The starting design was a 64-residue minibinder whose two helices lay against a bacterial winged helix DNA-binding domain-containing protein.

Target sequence: MARELEQTARELQRLDQLLQHRARLGICVLLAGVDRMSFSRLKELLRLTDGNLGAQLRKLEDAGYLSVHKAFIERRPVSWYALTEQGTHALGVHLAGMEMLVKSVERGARGGDG

Starting binder sequence: MTREEARRERERQARKVQRALERFLPGQEALDRHGNTLAWVRALLGLYKAEQALRRAQRAEARA

Structure prediction before any mutation:
């Protein structure tokens, strides 16, 4: 009991508060699968409003987790987003911690600890 | 590994990513409940793992 609680507390300390927000985590995972993704594609996939998506992207950009490149496609402005190296690393650490927590919950639900 | 074998493997991994994305994307309904939150986390982790496998296959194809 006490040792398991200490281990869980250490795992929670790994969890990045910026990535605890569901929309920000979803943004980063979607970006992890591609070199870049446009604002409108992220909005479509995540079903967010322009304002909410923009606010979450701004928080990630301000933390250095993603970069923005503004360009044009057929004379329309397009913002392209990509994870930085810092963002890629932070995402990996966060997801490893989340996976350990999920496994701990699943073990507790199935068999209980003595 | 030949270039053709690497291309087939990349295509296989791309299909896995598409399926994982389809499992992940619908999930804003009822996800506020604790059990639904865990289901969303599992779908997200599955997508991430499939994405990493695809990127490994892409790198192997580029080297082939």
């Amino acid at each position: 009991m006490a040792r398991e609680l200490e281990q869980t507390a250490r795992e929670l300390q790994r969890l990045d508060q910026l990535l605890q927000h569901r929309a920000r985590l979803g943004i980063c995972v979607l970006l992890a699968g591609v070199d870049r993704m446009s604002f409108s594609r992220l909005k479509e996939l995540l079903r967010l409003t322009d304002g909410n998506l923009g606010a979450q992207l701004r928080k990630l950009e301000d933390a250095g987790y993603l970069s923005v490149h503004k360009a044009f496609i057929e004379r329309r402005p397009v913002s392209w987003y990509a994870l930085t190296e810092q963002g890629t690393h932070a995402l990996g650490v966060h997801l490893a911690g989340m996976e350990m927590l999920v496994k701990s919950v699943e073990r507790g639900a199935r068999g209980g600890d003595g | 590994m030949t270039r053709e074998e690497a291309r087939r493997e990349r295509e296989r991994q791309a299909r896995k990513v598409q399926r994982a994305l389809e499992r992940f994307l619908p999930g804003q309904e009822a996800l506020d409940r604790h059990g639904n939150t865990l289901a969303w986390v599992r779908a997200l982790l599955g997508l991430y793992k499939a994405e990493q496998a695809l990127r490994r296959a892409q790198r192997a194809e580029a080297r082939a």

All structures and outcomes here reflect how a structure prediction model saw the interface, and none was measured in a laboratory.

The binder's second helix supplied most of the interface. Its L38, V41, W40, L44, L47, L45 and Y48 covered a largely nonpolar, helical surface that included target L25, V29, A32, L91, L95, M98 and V102. Around this patch, binder R42, K49 and R55 formed salt bridges with target E106, E99 and D35, respectively. From the first helix, binder L31 and D32 met target R22, and binder L25 rested on target L45.

Each design was made from the best one so far, the incumbent, and compared with it. Substituted positions always belong to the binder.

## Design 1: position 47

The first substitution was L to N at position 47, a second-helix leucine that packed against target V29. Predicted binding was far weaker, and the starting design remained the incumbent. No reliable pose emerged. Asparagine is polar and a poorer helix former, so it probably made an unsuitable partner for the nonpolar valine.

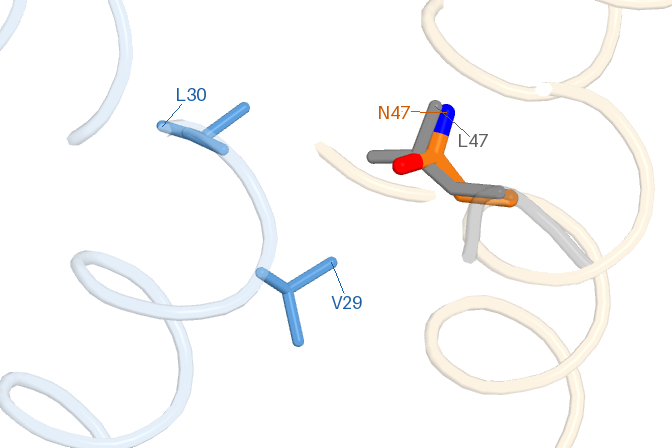
L to N at position 47 beside target V29 and L30; in close-ups the old side chain is gray, the new one orange and the target's residues blue. Dashes in these pictures mark polar contacts in a single prediction; some don't hold up in repeat predictions, and the text doesn't count them.

## Design 2: position 42

R to Y at position 42 replaced a second-helix arginine that lay against target E106 and formed a salt bridge with it. The design scored level with the incumbent and was not adopted. The tyrosine hydrogen-bonded to E106 and packed on target V102, which plausibly compensated for the lost charge pair.

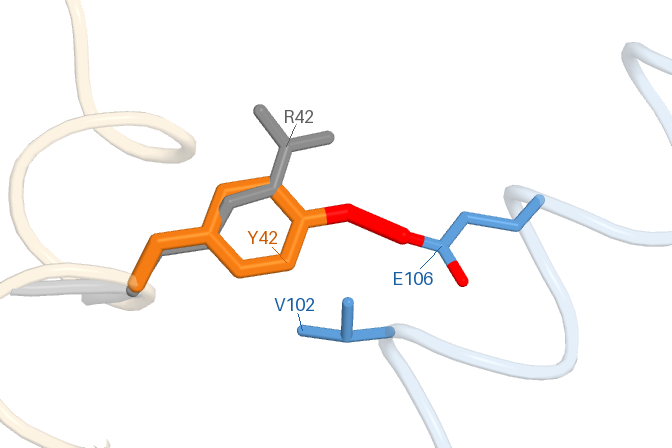
R to Y at position 42, with target V102 and E106.

## Design 3: position 31

In the first helix, L31 leaned on target R22, and the substitution was L to N at position 31. Predicted affinity was much lower, so the leucine stayed. The binder could not be placed with confidence. An arginine has a hydrocarbon stem beneath its charged tip, and leucine likely covered this better than a small amide could.

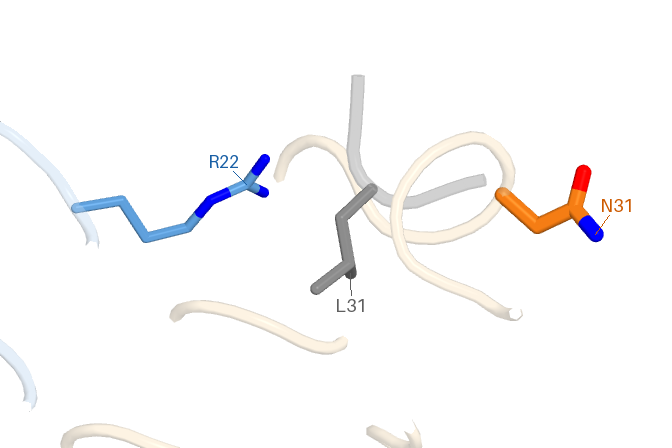
L to N at position 31 near target R22, with the variant overlaid on the earlier design's pose.

## Design 4: position 58

Q to E at position 58 placed a negative charge late in the second helix, where the glutamine had no persistent contact with the target. This design scored far below the incumbent and was dropped. It yielded no dependable pose, a result the contacts did not explain.

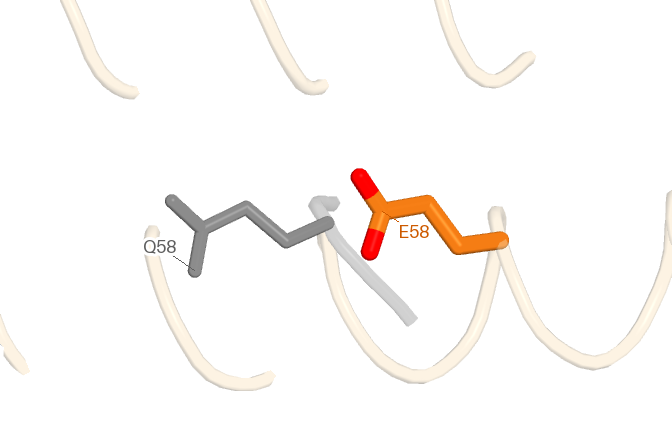
Q to E at position 58, overlaid on the earlier design's pose, with no target residue near enough to draw.

## Design 5: position 51

The second-helix residue E51 lay across target V29 and G33 before the substitution E to Y at position 51. The variant was predicted to bind more weakly and was set aside. The tyrosine kept the contact with G33 but lost V29. A rigid ring may have followed this surface less closely than the flexible glutamate.

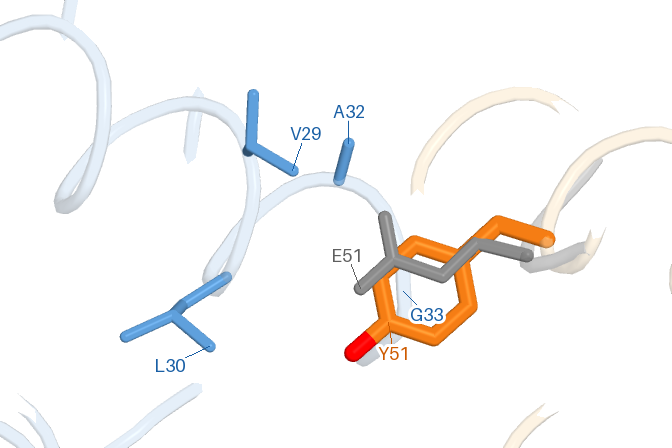
E to Y at position 51, with target V29, L30, A32 and G33.

## Design 6: position 48

Y to Q at position 48 removed a second-helix ring that sat against target A32, L91 and L95. Predicted binding was much weaker, leaving the incumbent in place.

The pose shifted. The glutamine hydrogen-bonded to the backbone of target V29 and touched V29, L30 and G33. Binder L45 left target L95 and E99, binder L25 moved from target L45 to R47, and binder L44 and L47 picked up target G26 and L45, respectively. The tyrosine had probably anchored the helix to the L91 and L95 side of the site, a role the new hydrogen bond did not fill.

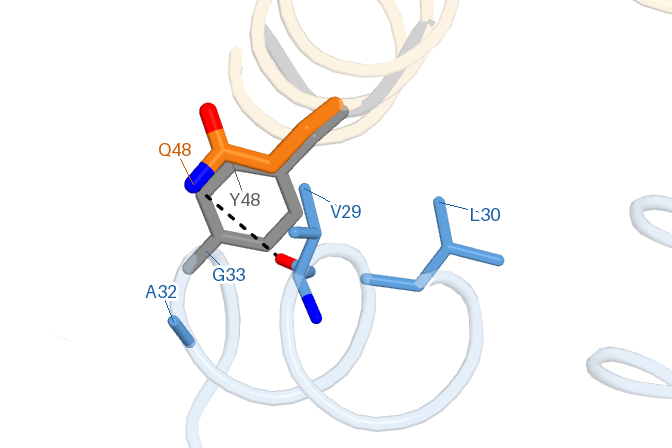
Y to Q at position 48 with target V29, L30, A32 and G33, the old binder overlaid on the new pose.

## Design 7: position 44

At the center of the second helix's binding face, L44 packed against target L25 and V29. With L to W at position 44, predicted affinity was far lower, and the substitution was discarded. The tryptophan retained V29 and reached target G26 and L46, but lost target L25. Although hydrophobic, it was probably too bulky for the space the leucine had occupied.

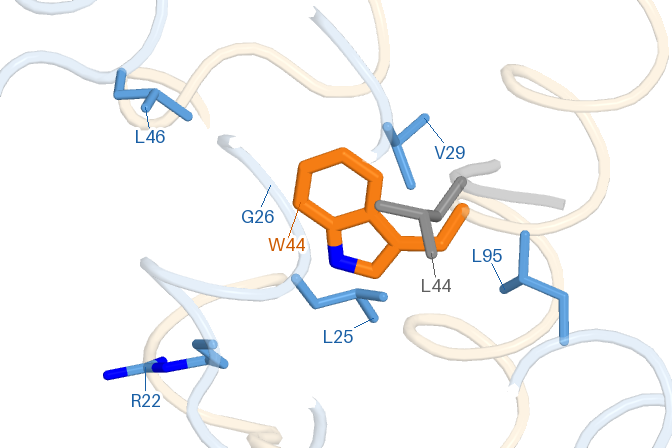
L to W at position 44, with target R22, L25, G26, V29, L46 and L95.

## Design 8: positions 47 and 48

This design combined L to F at position 47 with Y to F at position 48. The leucine had touched target V29, and the tyrosine target A32, L91 and L95. The pair scored well below the incumbent, by a large margin, and neither was kept. No trustworthy pose was obtained. Added bulk at 47, the missing hydroxyl at 48, or both could have been responsible.

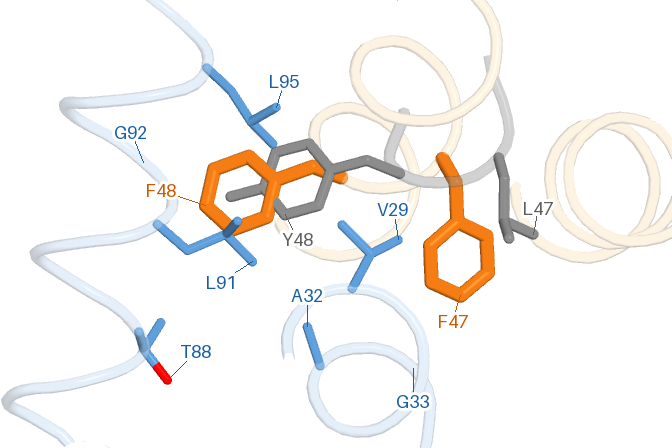
L to F at position 47 and Y to F at position 48, with target V29, A32, G33, T88, L91, G92 and L95.

## Design 9: position 45

Binder L45, in the second helix, rested on target L95 and E99. The substitution L to D at position 45 gave a design predicted to bind far more weakly, and the incumbent stood. The model found no convincing placement. Aspartate would have put a negative charge beside both a nonpolar leucine and an acidic glutamate, probably a mismatch with each.

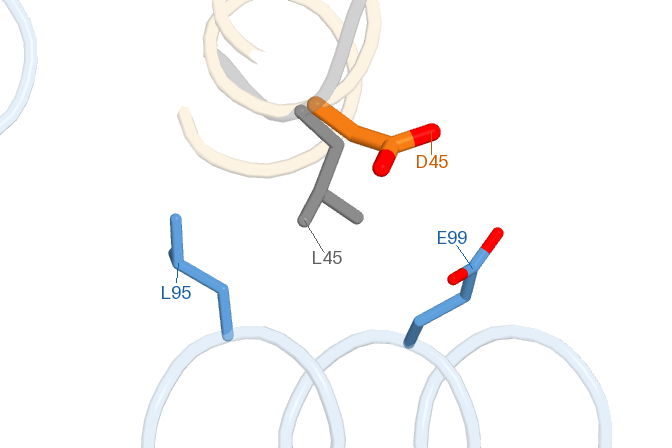
L to D at position 45 near target L95 and E99, with the variant overlaid on the earlier design's pose.

## Design 10: position 22

E to G at position 22 removed a first-helix side chain that had no lasting contact with the target. Predicted affinity was higher, and this design became the incumbent.

The glycine did not engage the target either, but other contacts changed. Binder F24 gained target L30, binder L25 moved from target L45 to R47, and binder E51 lost target V29. Glycine's flexible backbone may have let the first helix settle differently, though the contacts gave no clear cause for the gain.

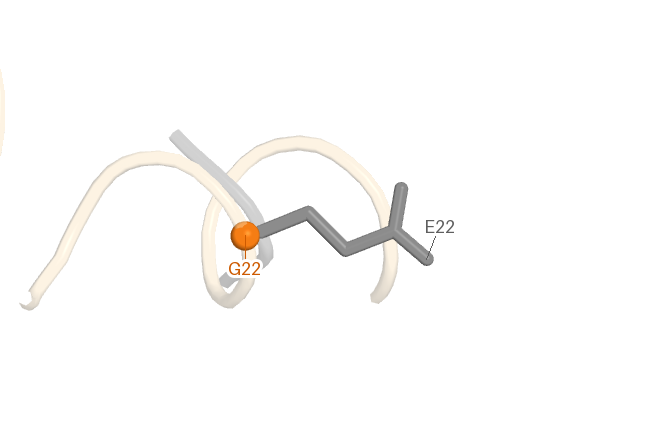
E to G at position 22, with no target residue near enough to draw.

## Design 11: position 40

On the new incumbent, W to F at position 40 shrank a second-helix ring that lay against target R22 and L25. Predicted binding was far weaker, and the tryptophan was retained. No pose was assigned with confidence. In this sequence background, the binder may have depended on the broader ring to stay seated.

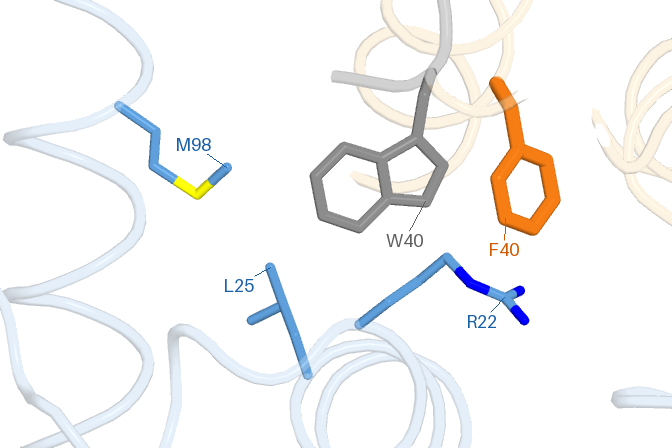
W to F at position 40 near target R22, L25 and M98, with the variant overlaid on the earlier design's pose.

## Design 12: position 53

A to P at position 53 altered a second-helix residue with no regular target contact. The design scored far below the incumbent and was not carried forward. The proline also stayed clear of the target, while binder F24 lost target L30 and L46. Proline lacks the backbone NH that helical hydrogen bonding requires, so it likely distorted the helix and disturbed packing elsewhere.

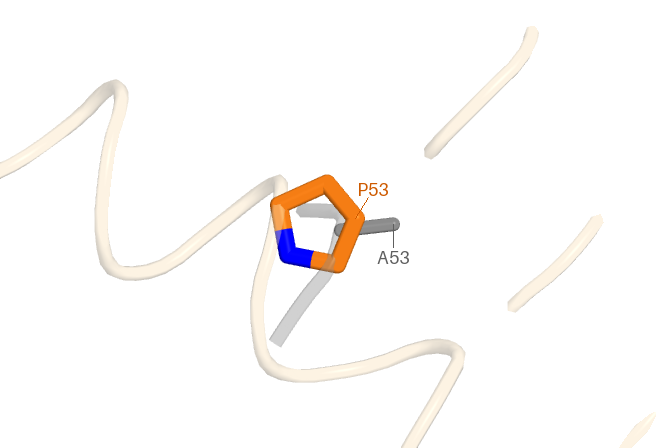
A to P at position 53, with no target residue near enough to draw.

## Design 13: positions 40 and 60

Here W to F at position 40, the ring against target R22 and L25, was joined by A to V at position 60, near the end of the second helix and without a stable target contact. Predicted affinity was much lower, and both were dropped. The pose was too uncertain to interpret. Design 11 suggested that the phenylalanine sufficed for the loss, and the valine brought no evident rescue.

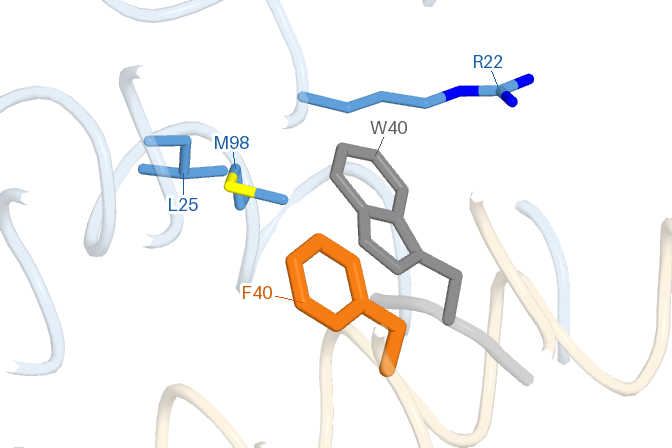
W to F at position 40, with target R22, L25 and M98.

## Design 14: position 47

L to Q at position 47 revisited the leucine on target V29. The variant was predicted to bind much more weakly, so design 10 remained the incumbent. It had no reliable pose. Glutamine is longer than asparagine and more comfortable in a helix, which pointed to lost nonpolar packing as the likely problem shared by both amides.

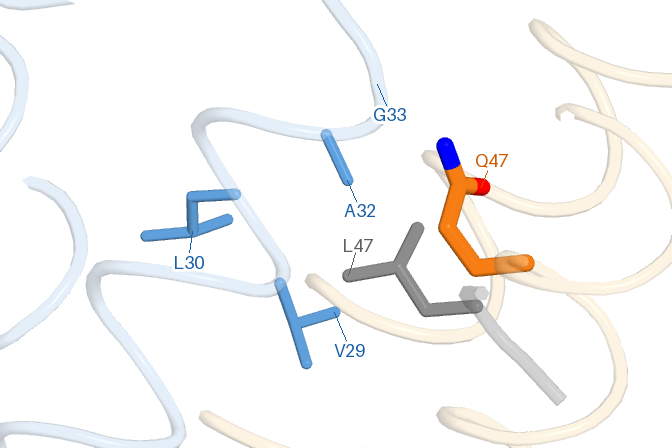
L to Q at position 47, with target V29, L30, A32 and G33.

## Design 15: positions 26 and 36

P to V at position 26, in the first helix, was combined with N to D at position 36, in the connecting loop. Neither original residue touched the target consistently. Predicted binding was stronger, and this design took over as incumbent, retaining G22.

The new residues likewise made no persistent target contact. However, binder L21 and L25 now packed on target L45, and binder Q28 hydrogen-bonded to its backbone, while binder F24 gave up target L30 and binder L25 left target R47. Removing proline may have regularized the first helix, and aspartate may have stabilized the start of the second, but their contributions could not be separated.

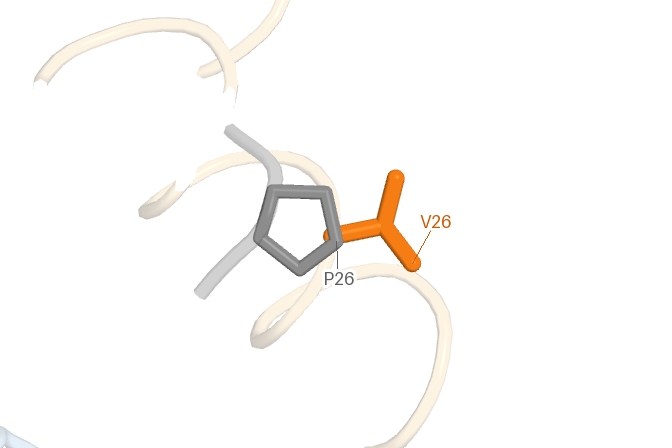
P to V at position 26, with no target residue near enough to draw.

## Design 16: position 40

W to F at position 40 was next made on design 15, where the tryptophan still covered target R22 and L25. Predicted affinity was essentially unchanged, and the incumbent was kept. The phenylalanine held on to R22 but not target L25. The contrast with design 11 suggested that the altered binder, perhaps through its grip around target L45, relied less on the larger ring.

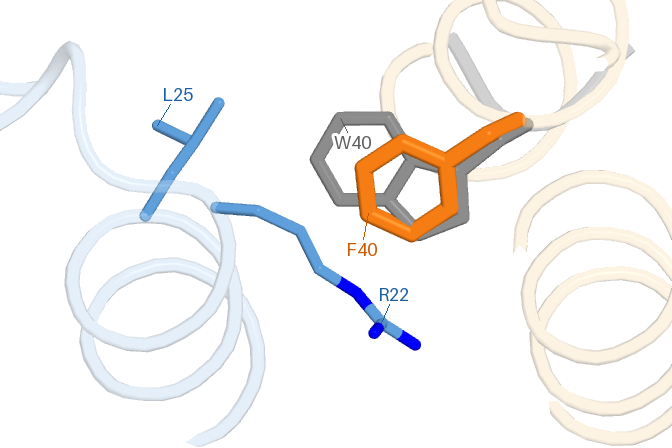
W to F at position 40, with target R22 and L25.

## Design 17: position 58

Q to E at position 58 was also repeated on this incumbent, whose glutamine had no sustained contact with the target. The design scored about the same and was not adopted. The glutamate did not engage the target either. The loss in design 4 therefore probably reflected a fragile starting pose more than a need for glutamine.

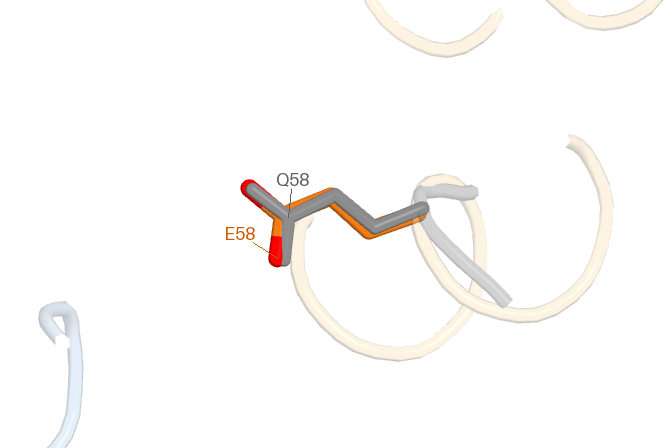
Q to E at position 58, with no target residue near enough to draw.

## Design 18: position 24

In the first helix, F24 packed against target L46. After F to L at position 24, predicted binding was weaker, and the phenylalanine stayed. The leucine only grazed target L30, and binder L25 lost target L45. The ring's greater reach had probably helped hold this stretch of helix against the target.

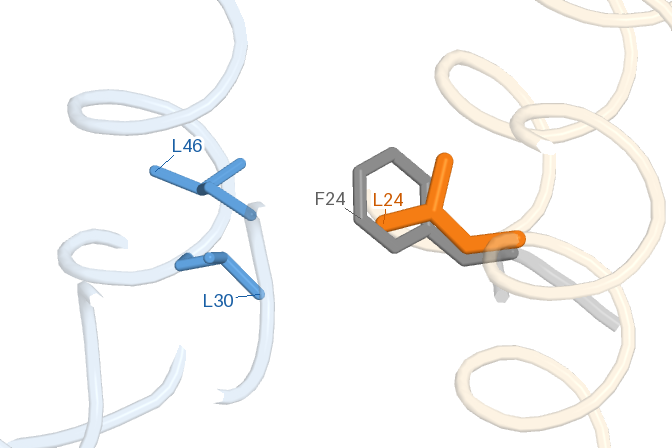
F to L at position 24, with target L30 and L46.

## The resulting binder

Design 15 was the best overall, carrying E to G at position 22, P to V at position 26 and N to D at position 36. It scored far above the starting design, with a confidently predicted interface, although none of its substituted residues made steady target contact.

Final binder sequence: MTREEARRERERQARKVQRALGRFLVGQEALDRHGDTLAWVRALLGLYKAEQALRRAQRAEARA

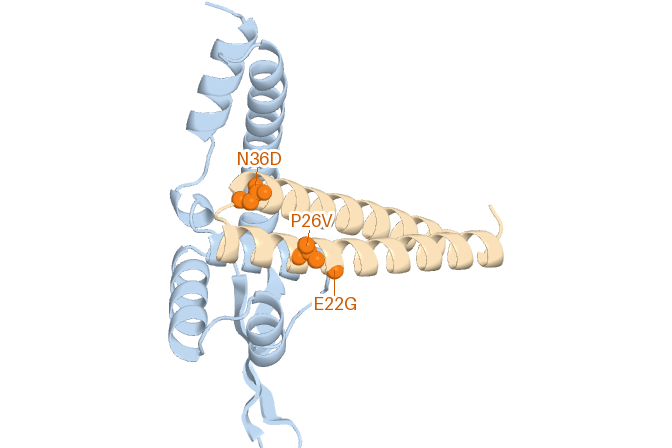
The whole final complex, with the target pale blue, the binder pale orange and side chains that differ from the start shown as orange spheres.

## What the predictions favored

The predictions favored a well-fitted nonpolar face on the binder's second helix: leucine at 44 against target L25 and V29, at 47 against V29, and at 45 against L95 and E99, with tyrosine at 48 against A32, L91 and L95. Position 40 suited an aromatic ring beside target R22, with tryptophan the safer choice across backgrounds. In the first helix, they favored leucine at 31 against target R22 and phenylalanine at 24 against target L46. Binder L21, L25 and Q28 around target L45 accompanied the best result, and binder L38 and V41 covered target V102 and M98, but these were never varied.

At the edges, binder D32, K49 and R42 paired with the oppositely charged target R22, E99 and E106. Only R42 was tested, and tyrosine served about as well. Glutamate was preferred to tyrosine at 51, while binder R55 ended on the backbone of target A32 instead of target D35.

The predictions disfavored amides at 31, 47 and 48, an acid at 45, tryptophan at 44, the phenylalanine pair at 47 and 48, and proline at 53. They favored leaving the contact residues intact and adjusting the first helix and loop around them, with each substitution judged in the sequence that carried it.